Side-chain swaps in an antibody Fv directed at endoribonuclease L-PSP

A glutamate on a helix, approached by both antibody chains, marks the binding site on the target, endoribonuclease L-PSP from Alphaproteobacteria. The complexes described here are predicted structures, and every effect on binding is computed from them rather than measured.

Target sequence: MFEVVKTGLLPSTAPVNGTVKSGTTIYSVQVPRDQTTGKTVEGDIKVQMRQTLSNLKQAIEAGGGTLADVAQVIIYITAKSDFAGMNEVYKEFFHDPYPSRATIVAELMGEGTLVEIVAHANLGKA

Starting antibody: VH: EVQLLESGGGLVQPGGSLRLSCAVSGISLSDSHMNWVRQAPGKGLEWIGIIYLNGVTHYATWAKGRFTISRDNSKNTVYLQMNSLRAEDTAVYYCARFFRTRGYYDAFDLWGQGTLVTVSS VL: DIQMTQSPSSVSASVGDRVTITCQSSPSIVPPFLSWYQQKPGKAPKLLIYEASTLQSGVPSRFSGSGSGTDFTLTISSLQPEDFATYYCGGTSPYGPGYTFGGGTKVEIK

Modelled complex:
């Protein structure tokens, strides 16, 4: 059982919801979608990471949480050479104690997309 | 033309309650995140809280438990319910909208005129 | 909680002067989450700059913003009579949806 979180982010045309909530747990997947144009923001890994994490921040907050409630992230990047830049921006949005994290190199479905983030947040007791 | 208009301010005794309104015109409230900000006489700006388009709220730590933000989309109005008022709550109260571009910054691009609340015995 | 420390608390300046106002955050914040506001007596604040350096529509080019991390600056390159006002920085914490304003900087005529 889960509810769809109305985040104010532009919706996907695919059969998915970007953010859902089940009890005290928020599940969110974010991409570097520019919220004015609906397209992948143009730029390098740092530009795309900032857009993706800003989208995530809005989604988690709309679900009643904060980025401090994110317990686990899975970060997909398209090249190992982007790892350092990805981490640099990651440290701008997350601070100690850091969430559990995996970072994986994979081909992504979005045209021009360099990063995609899966995040799980836990708000504690419902 | 988009406008925010606060009302409901006035004189109230310590320990009392007051409900402020923010009437929104020119846009649909159902598409907006709305905030309350206050300013004590001669002092700086202090954020109170936000209500998201979906009704989820977040508050400043000092406001939590005493202040409640709500919305009525059918009246295009946001409310601030203030309880257990104290002298230090004397301020001009503003409603304000977050400007959202690209989805990653929080800036107040639209403010109401403010309404004065005076807490005095 | 994030703290925003503005300095100076006031500045006395003449028309044509360059004025610099600083805002220091604790902890650090990213540029997308920092803004500058102008407030004249009896009026609501007005957004000047968002994303630390981007001018809001209709704001004169004599206003500029810069900085990142913990240190941010608002500069008025040539002060005009209409610029005598109080200026606030504002920003959010990555730890929550909360918003914090700096204490303000009053720019007064010399």
């Amino acid at each position: 059982m889960f509810e769809v979180v109305k985040t104010g982010l532009l919706p996907s045309t695919a059969p998915v919801n970007g953010t859902v909530k089940s009890g005290t747990t928020i599940y969110s997947v974010q991409v570097p979608r520019d919220q004015t144009t609906g397209k992948t923001v143009e730029g390098d890994i740092k530009v795309q990471m900032r857009q993706t994490l800003s989208n995530l921040k809005q989604a988690i907050e709309a679900g009643g949480g904060t980025l401090a409630d994110v317990a686990q992230v899975i970060i997909y990047i398209t090249a190992k050479s982007d790892f350092a830049g990805m981490n640099e921006v990651y440290k701008e949005f997350f601070h100690d104690p850091y969430p559990s994290r995996a970072t994986i190199v994979a081909e992504l479905m979005g045209e021009g997309t360099l990063v995609e983030i899966v995040a799980h947040a836990n708000l504690g007791k419902a | 033309e988009v406008q925010l208009l606060e009302s409901g301010g006035g004189l109230v005794q310590p320990g009392g309650s007051l409900r402020l309104s923010c009437a929104v015109s020119g846009i649909s409230l159902s598409d907006s995140h709305m905030n309350w900000v206050r300013q004590a006489p001669g002092k700086g700006l202090e954020w109170i809280g936000i209500i998201y388009l979906n009704g989820v709220t977040h508050y400043a730590t000092w406001a939590k438990g005493r202040f409640t933000i709500s919305r009525d989309n059918s009246k295009n109005t946001v409310y601030l319910q203030m309880n257990s008022l104290r002298a230090e709550d004397t301020a001009v109260y503003y409603c304000a909208r977050f400007f959202r571009t690209r989805g990653y910054y929080d800036a107040f691009d639209l403010w109401g005129q403010g309404t004065l609340v005076t807490v005095s015995s | 909680d994030i703290q925003m420390t503005q300095s100076p608390s006031s500045v006395s300046a003449s028309v044509g002067d360059r004025v610099t106002i600083t805002c220091q955050s604790s902890p650090s914040i990213v540029p997308p989450f920092l803004s500058w506001y102008q407030q004249k007596p009896g009026k609501a604040p007005k957004l000047l700059i968002y994303e630390a350096s981007t001018l809001q529509s209709g704001v004169p080019s004599r206003f500029s913003g810069s900085g990142s991390g913990t240190d941010f600056t608002l500069t008025i390159s040539s002060l005009q009579p209409e610029d005598f006002a109080t200026y606030y920085c504002g920003g959010t914490s990555p730890y929550g949806p909360g918003y914090t304003f700096g204490g303000g900087t009053k720019v007064e005529i010399k």

Numbering runs sequentially along each chain and follows no antibody scheme. In the starting model, that glutamate, target Glu61, hydrogen-bonds to heavy-chain Tyr52 and, through its backbone, to heavy-chain His58, while light-chain Pro97 rests against it. The heavy chain also reaches target Lys6, Gly8, Gln51 and Ser54, and the light chain meets target Lys57, Glu92, Phe93 and His95. Each design is made from, and compared with, the best one so far, called the working design.

Design 1. Two swaps in CDR-H3, heavy-chain Arg102 to Gly and Asp106 to Asn, leave predicted affinity essentially unaltered. The backbone of heavy-chain Arg102 hydrogen-bonds to target Gln51, whereas that of the glycine bonds to target Thr36, and heavy-chain Arg100 gains packing against target Gln35. Neither residue at heavy-chain position 106 makes a steady contact. The exchange appears roughly even, and the swaps are not kept.

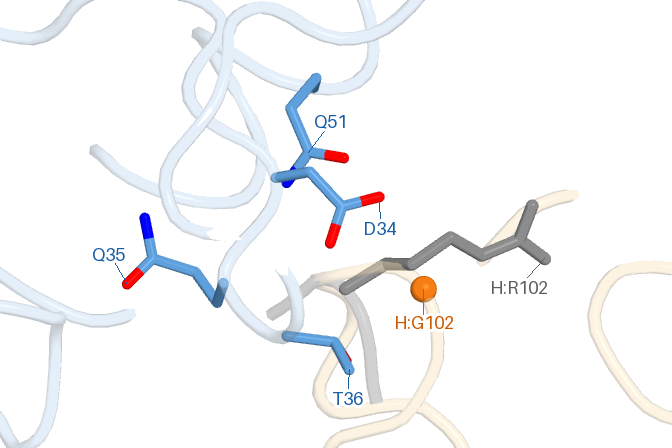
Heavy-chain Arg102 to Gly near target Asp34, Gln35, Thr36 and Gln51, with the old side chain in gray, the new in orange and target residues in blue. In every panel, a dashed line is a polar contact in that particular model; the text counts only contacts that most of the models share.

Design 2. With heavy-chain Gly103 to Asp, the complex is expected to be far less stable. This CDR-H3 glycine lightly brushes target Gln35, Gln51, Ser54, Asn55 and Gln58, and the variant cannot be placed reliably on the target. Those neighbors are polar but uncharged, so a carboxylate may lose water there without gaining a countercharge. Glycine stays.

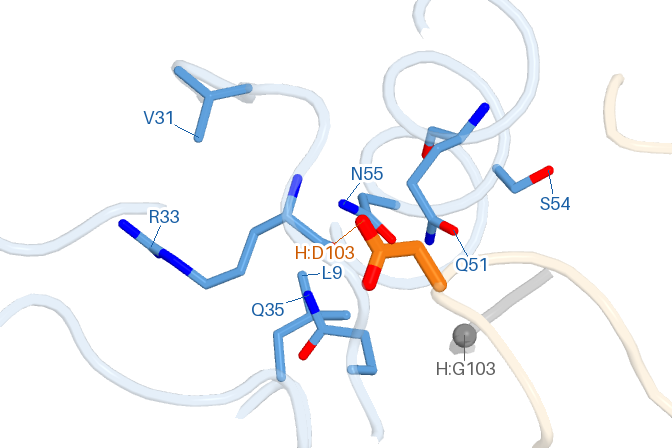
Heavy-chain Gly103 to Asp, laid onto the earlier design's pose, among target Arg33, Gln35, Gln51, Ser54 and Asn55.

Design 3. For light-chain Pro32 to Glu, the predicted outcome is no appreciable change in affinity. The CDR-L1 proline has no lasting contact with the target, and the glutamate only grazes target Arg50. Although the charges are complementary, such a glancing approach probably contributes little. The swap is not adopted.

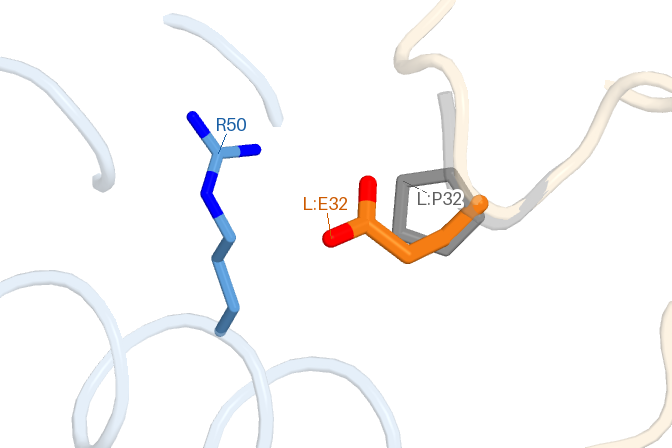
Light-chain Pro32 to Glu beside target Arg50.

Design 4. The heavy-chain Gly103 to Asn variant is predicted to bind much as the working design does. Like the glycine, the asparagine makes only marginal contact, now with target Asp34, Gln35 and Gln51. Asparagine is close to aspartate in size but neutral, which suggests that charge, more than bulk, caused the loss in design 2. The working design is unchanged.

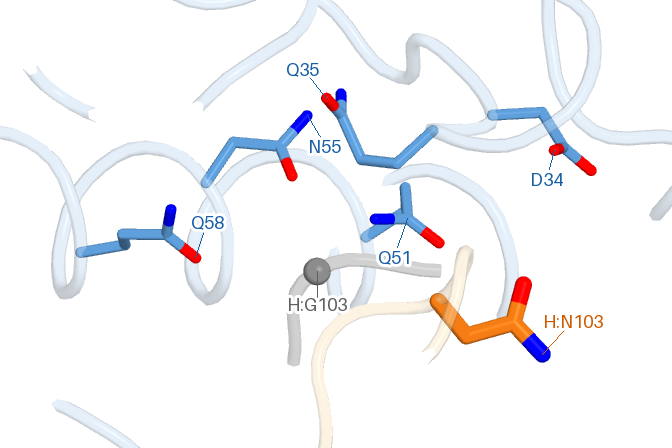
Heavy-chain Gly103 to Asn with target Asp34, Gln35, Gln51, Asn55 and Gln58.

Design 5. The antibody bearing heavy-chain Arg100 to Pro and light-chain Gly96 to Leu is modelled to hold the target far less well than the working design. The arginine hydrogen-bonds to the backbone of target Gly8, and the glycine skims target Lys57, Glu61 and Thr66. No dependable pose remains after the swaps. Proline cannot donate a hydrogen bond and leucine may crowd the interface, but their effects cannot be separated. Both are dropped.

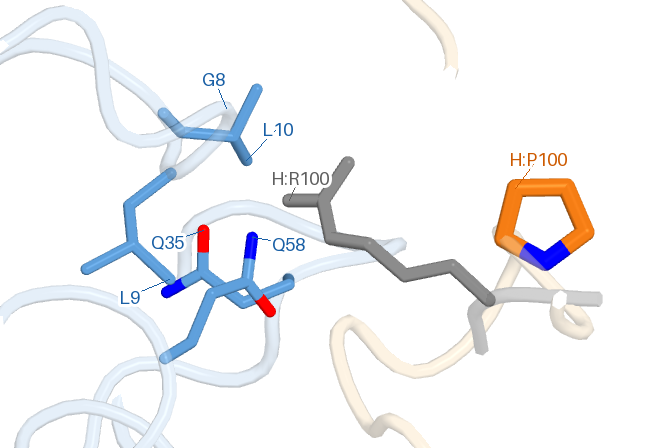
Heavy-chain Arg100 to Pro near target Gly8, Leu9, Leu10, Gln35 and Gln58.

Design 6. With heavy-chain Tyr52 to Asn and Asn54 to Met included, the antibody is predicted to fall far short of the working design. In CDR-H2, the tyrosine bonds to target Glu61 and lies against both it and Ala62, while the original asparagine bonds to the backbone of target Lys6 and Ala62. The variant has no well-defined binding mode. Loss of the ring, the amide at position 54, or both could be responsible, and neither swap is retained.

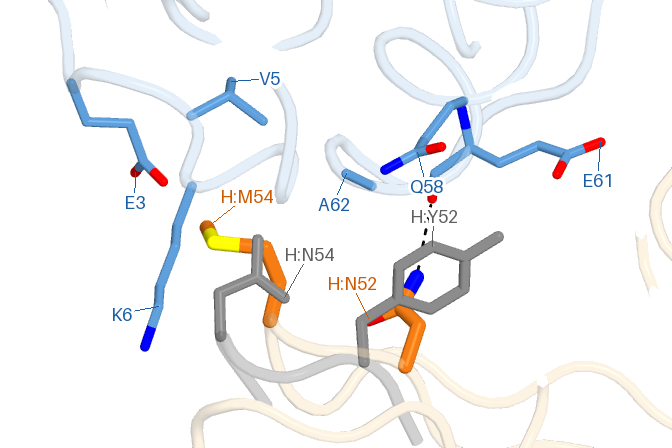
Heavy-chain Tyr52 to Asn and Asn54 to Met facing target Lys6, Gln58, Glu61 and Ala62.

Design 7. Heavy-chain Leu53 to Ile, together with light-chain Phe33 to Leu, severely compromises computed affinity. The original leucine rests on target Lys6 and the phenylalanine on target Lys57 and Phe93, whereas the variant's placement is uncertain. Both swaps preserve hydrophobic character, so shape may matter at one or both positions: isoleucine branches closer to the backbone, and leucine lacks a flat aromatic face. The pair is set aside.

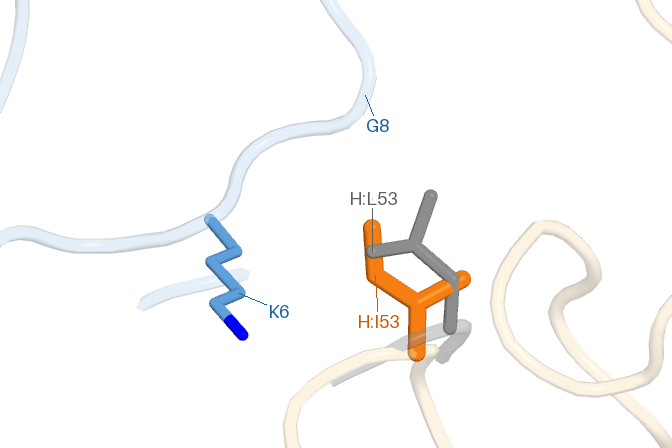
Heavy-chain Leu53 to Ile next to target Lys6 and Gly8.

Design 8. If the antibody acquires heavy-chain Tyr52 to His and His58 to Tyr, the modelled complex becomes much less stable. Both original residues hydrogen-bond to target Glu61, and the histidine also sits against target Gly64. With the rings exchanged, no convincing pose emerges. Their polar groups would lie at different distances from the backbone, which plausibly disturbs one or both bonds. The original arrangement stays.

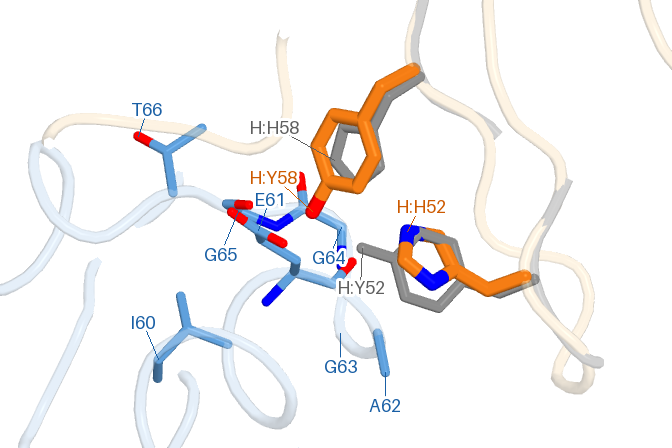
Heavy-chain Tyr52 to His and His58 to Tyr, laid onto the earlier design's pose, along target Ile60 through Thr66.

Design 9. For heavy-chain Leu53 to Gln, the prediction is a large loss of affinity. Packing against target Lys6 gives way to a complex that cannot be modelled with confidence. Lysine has a long hydrocarbon stem below its charge, which probably suits a nonpolar leucine better than an amide. Leucine is retained.

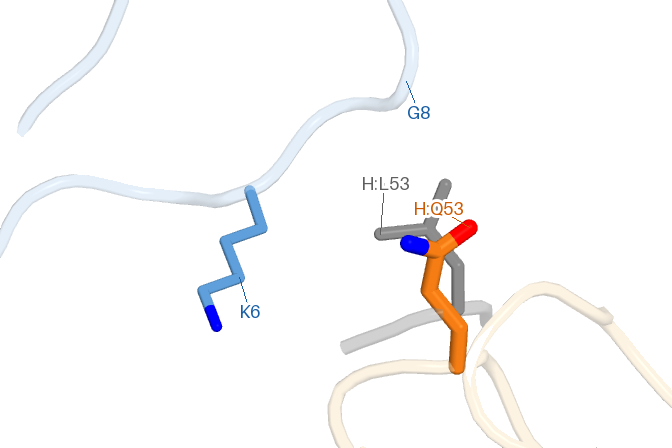
Heavy-chain Leu53 to Gln with target Lys6 and Gly8.

Design 10. The heavy-chain Val56 to Asn variant is computed to bind far more weakly. This CDR-H2 valine only just reaches target Glu61, Ala62 and Gly64, yet the variant finds no reliable pose. Such faint contacts do not explain the size of the loss, although valine may help shape the loop. The swap is discarded.

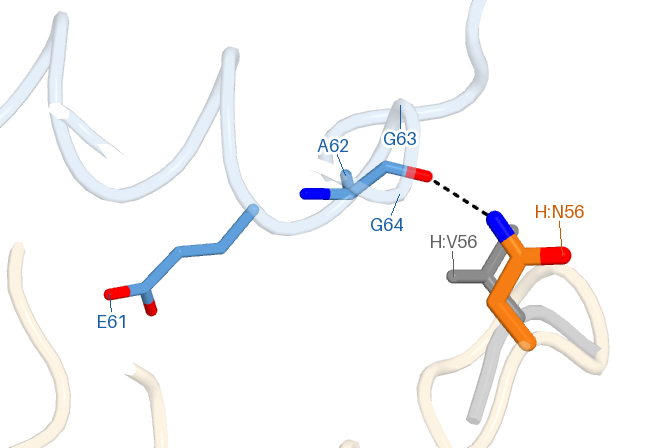
Heavy-chain Val56 to Asn beside target Glu61, Ala62, Gly63 and Gly64.

Design 11. An antibody carrying light-chain Val30 to Trp is expected to hold the target less well than the working design. The CDR-L1 valine lies against target Glu92, while the tryptophan lies against target Arg50 and Phe93. An indole often pairs well with arginine and aromatic rings, so the new contacts alone do not account for the decline. Valine stays.

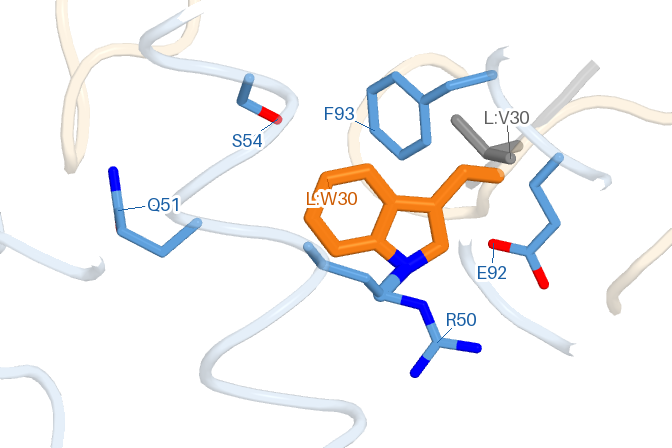
Light-chain Val30 to Trp among target Arg50, Gln51, Ser54, Glu92 and Phe93.

Design 12. With heavy-chain Tyr104 to Gly in place, the antibody is predicted to outbind the working design by a wide margin. The tyrosine leans on target Ser54, whereas the glycine merely brushes target Gln35 and Gln58. The gains appear elsewhere in CDR-H3: heavy-chain Arg100 now packs against target Leu10 and Gln35, and heavy-chain Arg102 forms a backbone-to-backbone hydrogen bond with target Gln35. Removing the ring, or freeing the backbone, probably lets the loop settle more closely. This becomes the working design.

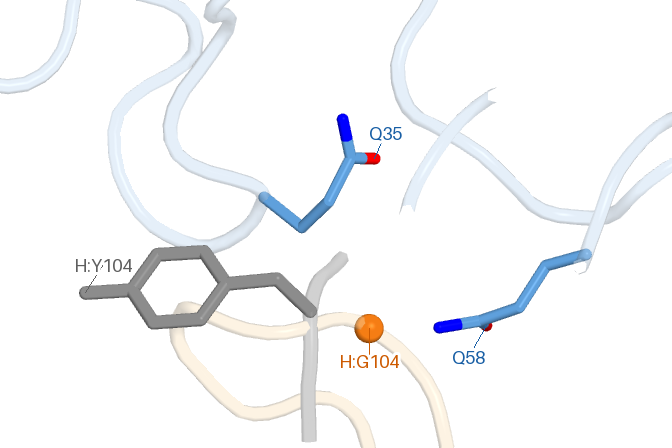
Heavy-chain Tyr104 to Gly near target Gln35 and Gln58, with the old binder laid onto the new pose.

Design 13. Heavy-chain Met34 to Ile and light-chain Tyr95 to Ile leave predicted affinity badly compromised. The CDR-H1 methionine has no steady target contact, while the CDR-L3 tyrosine rests against target Phe93 and His95 in the working design. The variant yields no trustworthy pose. Lost aromatic packing or a disturbance within the heavy-chain domain could each explain this, and neither swap is carried forward.

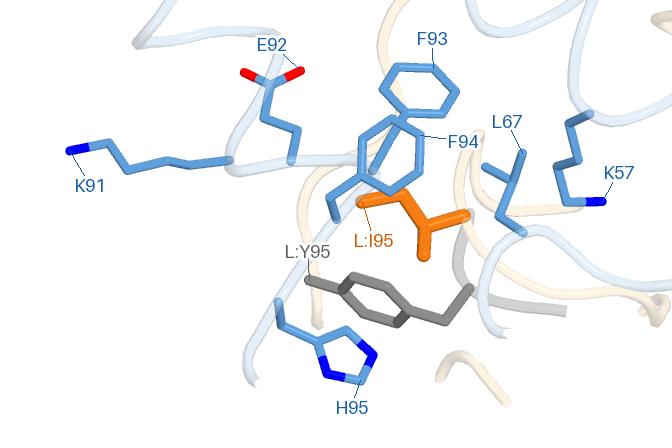
Light-chain Tyr95 to Ile, laid onto the earlier design's pose, near target Lys57, Leu67, Phe93 and His95.

Design 14. When heavy-chain Arg102 to Gly and Asp106 to Asn are made alongside Gly104, the complex is expected to be more stable. Heavy-chain position 102 gives up its packing against target Asp34 but keeps its backbone hydrogen bonds to target Gln35 and Gln51, and the new asparagine grazes target Gln58. The same pair was neutral in design 1, so its benefit seems to depend on the loop arrangement that heavy-chain Gly104 allows. The contacts do not clearly explain the gain, and neither swap can be credited alone. Both enter the working design.

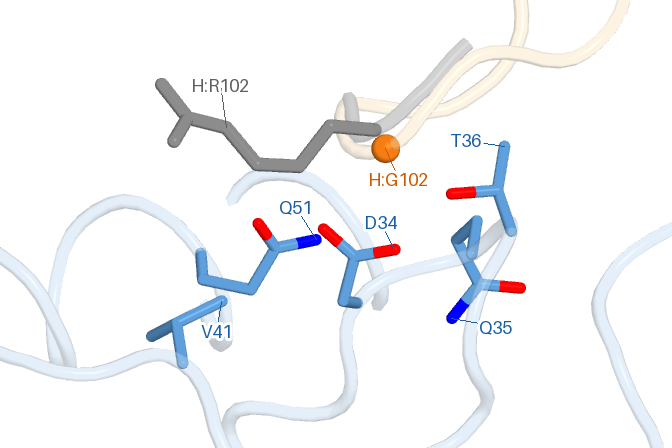
Heavy-chain Arg102 to Gly with target Asp34, Gln35, Thr36, Val41 and Gln51.

Design 15. For heavy-chain Leu53 to Trp, the computed outcome is a steep loss of affinity. The leucine still sits against target Lys6, but the tryptophan variant cannot be confidently positioned. The indole may be too bulky for this spot. Taken with design 9, this suggests that the position needs both nonpolar character and moderate size. Leucine remains.

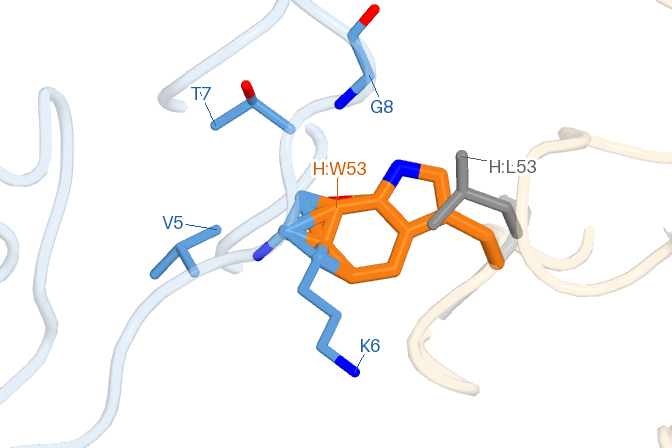
Heavy-chain Leu53 to Trp alongside target Val5, Lys6, Thr7 and Gly8.

Design 16. The heavy-chain Tyr52 to Asn variant is predicted to bind much more weakly. The tyrosine hydrogen-bonds to target Glu61 and covers it and Ala62, and without it no credible pose is found. Asparagine is probably too short to supply the same bond and packing. This swap could be enough to explain design 6, leaving the effect of heavy-chain Asn54 to Met unknown. Tyrosine is kept.

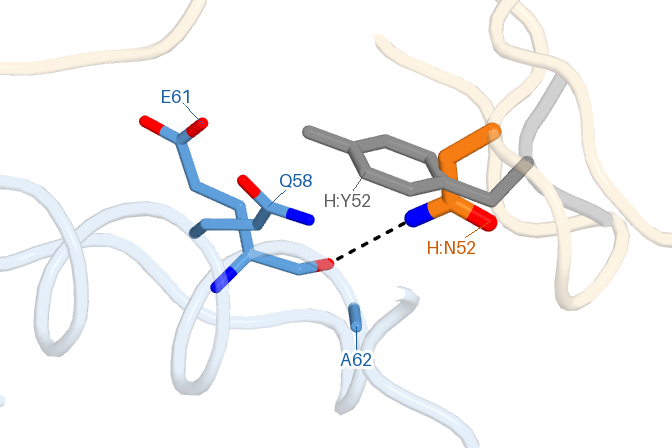
Heavy-chain Tyr52 to Asn facing target Gln58, Glu61 and Ala62.

The best design overall is design 14, which carries heavy-chain Arg102 to Gly, Tyr104 to Gly and Asp106 to Asn. It is predicted to bind far better than the starting antibody, and its interface is modelled with confidence.

Final antibody: VH: EVQLLESGGGLVQPGGSLRLSCAVSGISLSDSHMNWVRQAPGKGLEWIGIIYLNGVTHYATWAKGRFTISRDNSKNTVYLQMNSLRAEDTAVYYCARFFRTGGGYNAFDLWGQGTLVTVSS VL: DIQMTQSPSSVSASVGDRVTITCQSSPSIVPPFLSWYQQKPGKAPKLLIYEASTLQSGVPSRFSGSGSGTDFTLTISSLQPEDFATYYCGGTSPYGPGYTFGGGTKVEIK

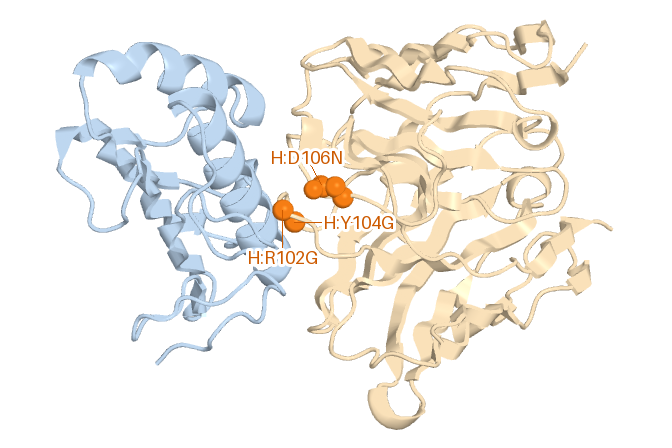
The whole final complex, with the target in pale blue, the antibody in pale orange and the side chains that differ from the start as orange spheres.

The predictions favor a binder that surrounds target Glu61, using a tyrosine at heavy-chain position 52 for both hydrogen bonding and packing, supported by heavy-chain His58 and light-chain Pro97. They also favor modest aliphatic side chains nearby: heavy-chain Leu53 against target Lys6, and heavy-chain Val56 against target Ala62. Light-chain Val30, Phe33 and Tyr95 gather around target Phe93 in the final model. The case for those two aromatic rings, as for heavy-chain Asn54, His58 and Arg100, rests only on contacts and paired swaps.

In CDR-H3, the predictions favor a glycine-rich stretch that presents its backbone to the target's polar groups. Heavy-chain Gly102 bonds to target Gln35 and Gln51, and heavy-chain Gly103 to target Ser54 and Gln58, while the flanking Arg100 and Tyr105 bond to the backbone of target Gly8. The models disfavor restoring tyrosine at heavy-chain position 104, placing aspartate at 103, putting asparagine at 52 or 56, and making 53 polar or very bulky, as well as enlarging light-chain Val30 to tryptophan.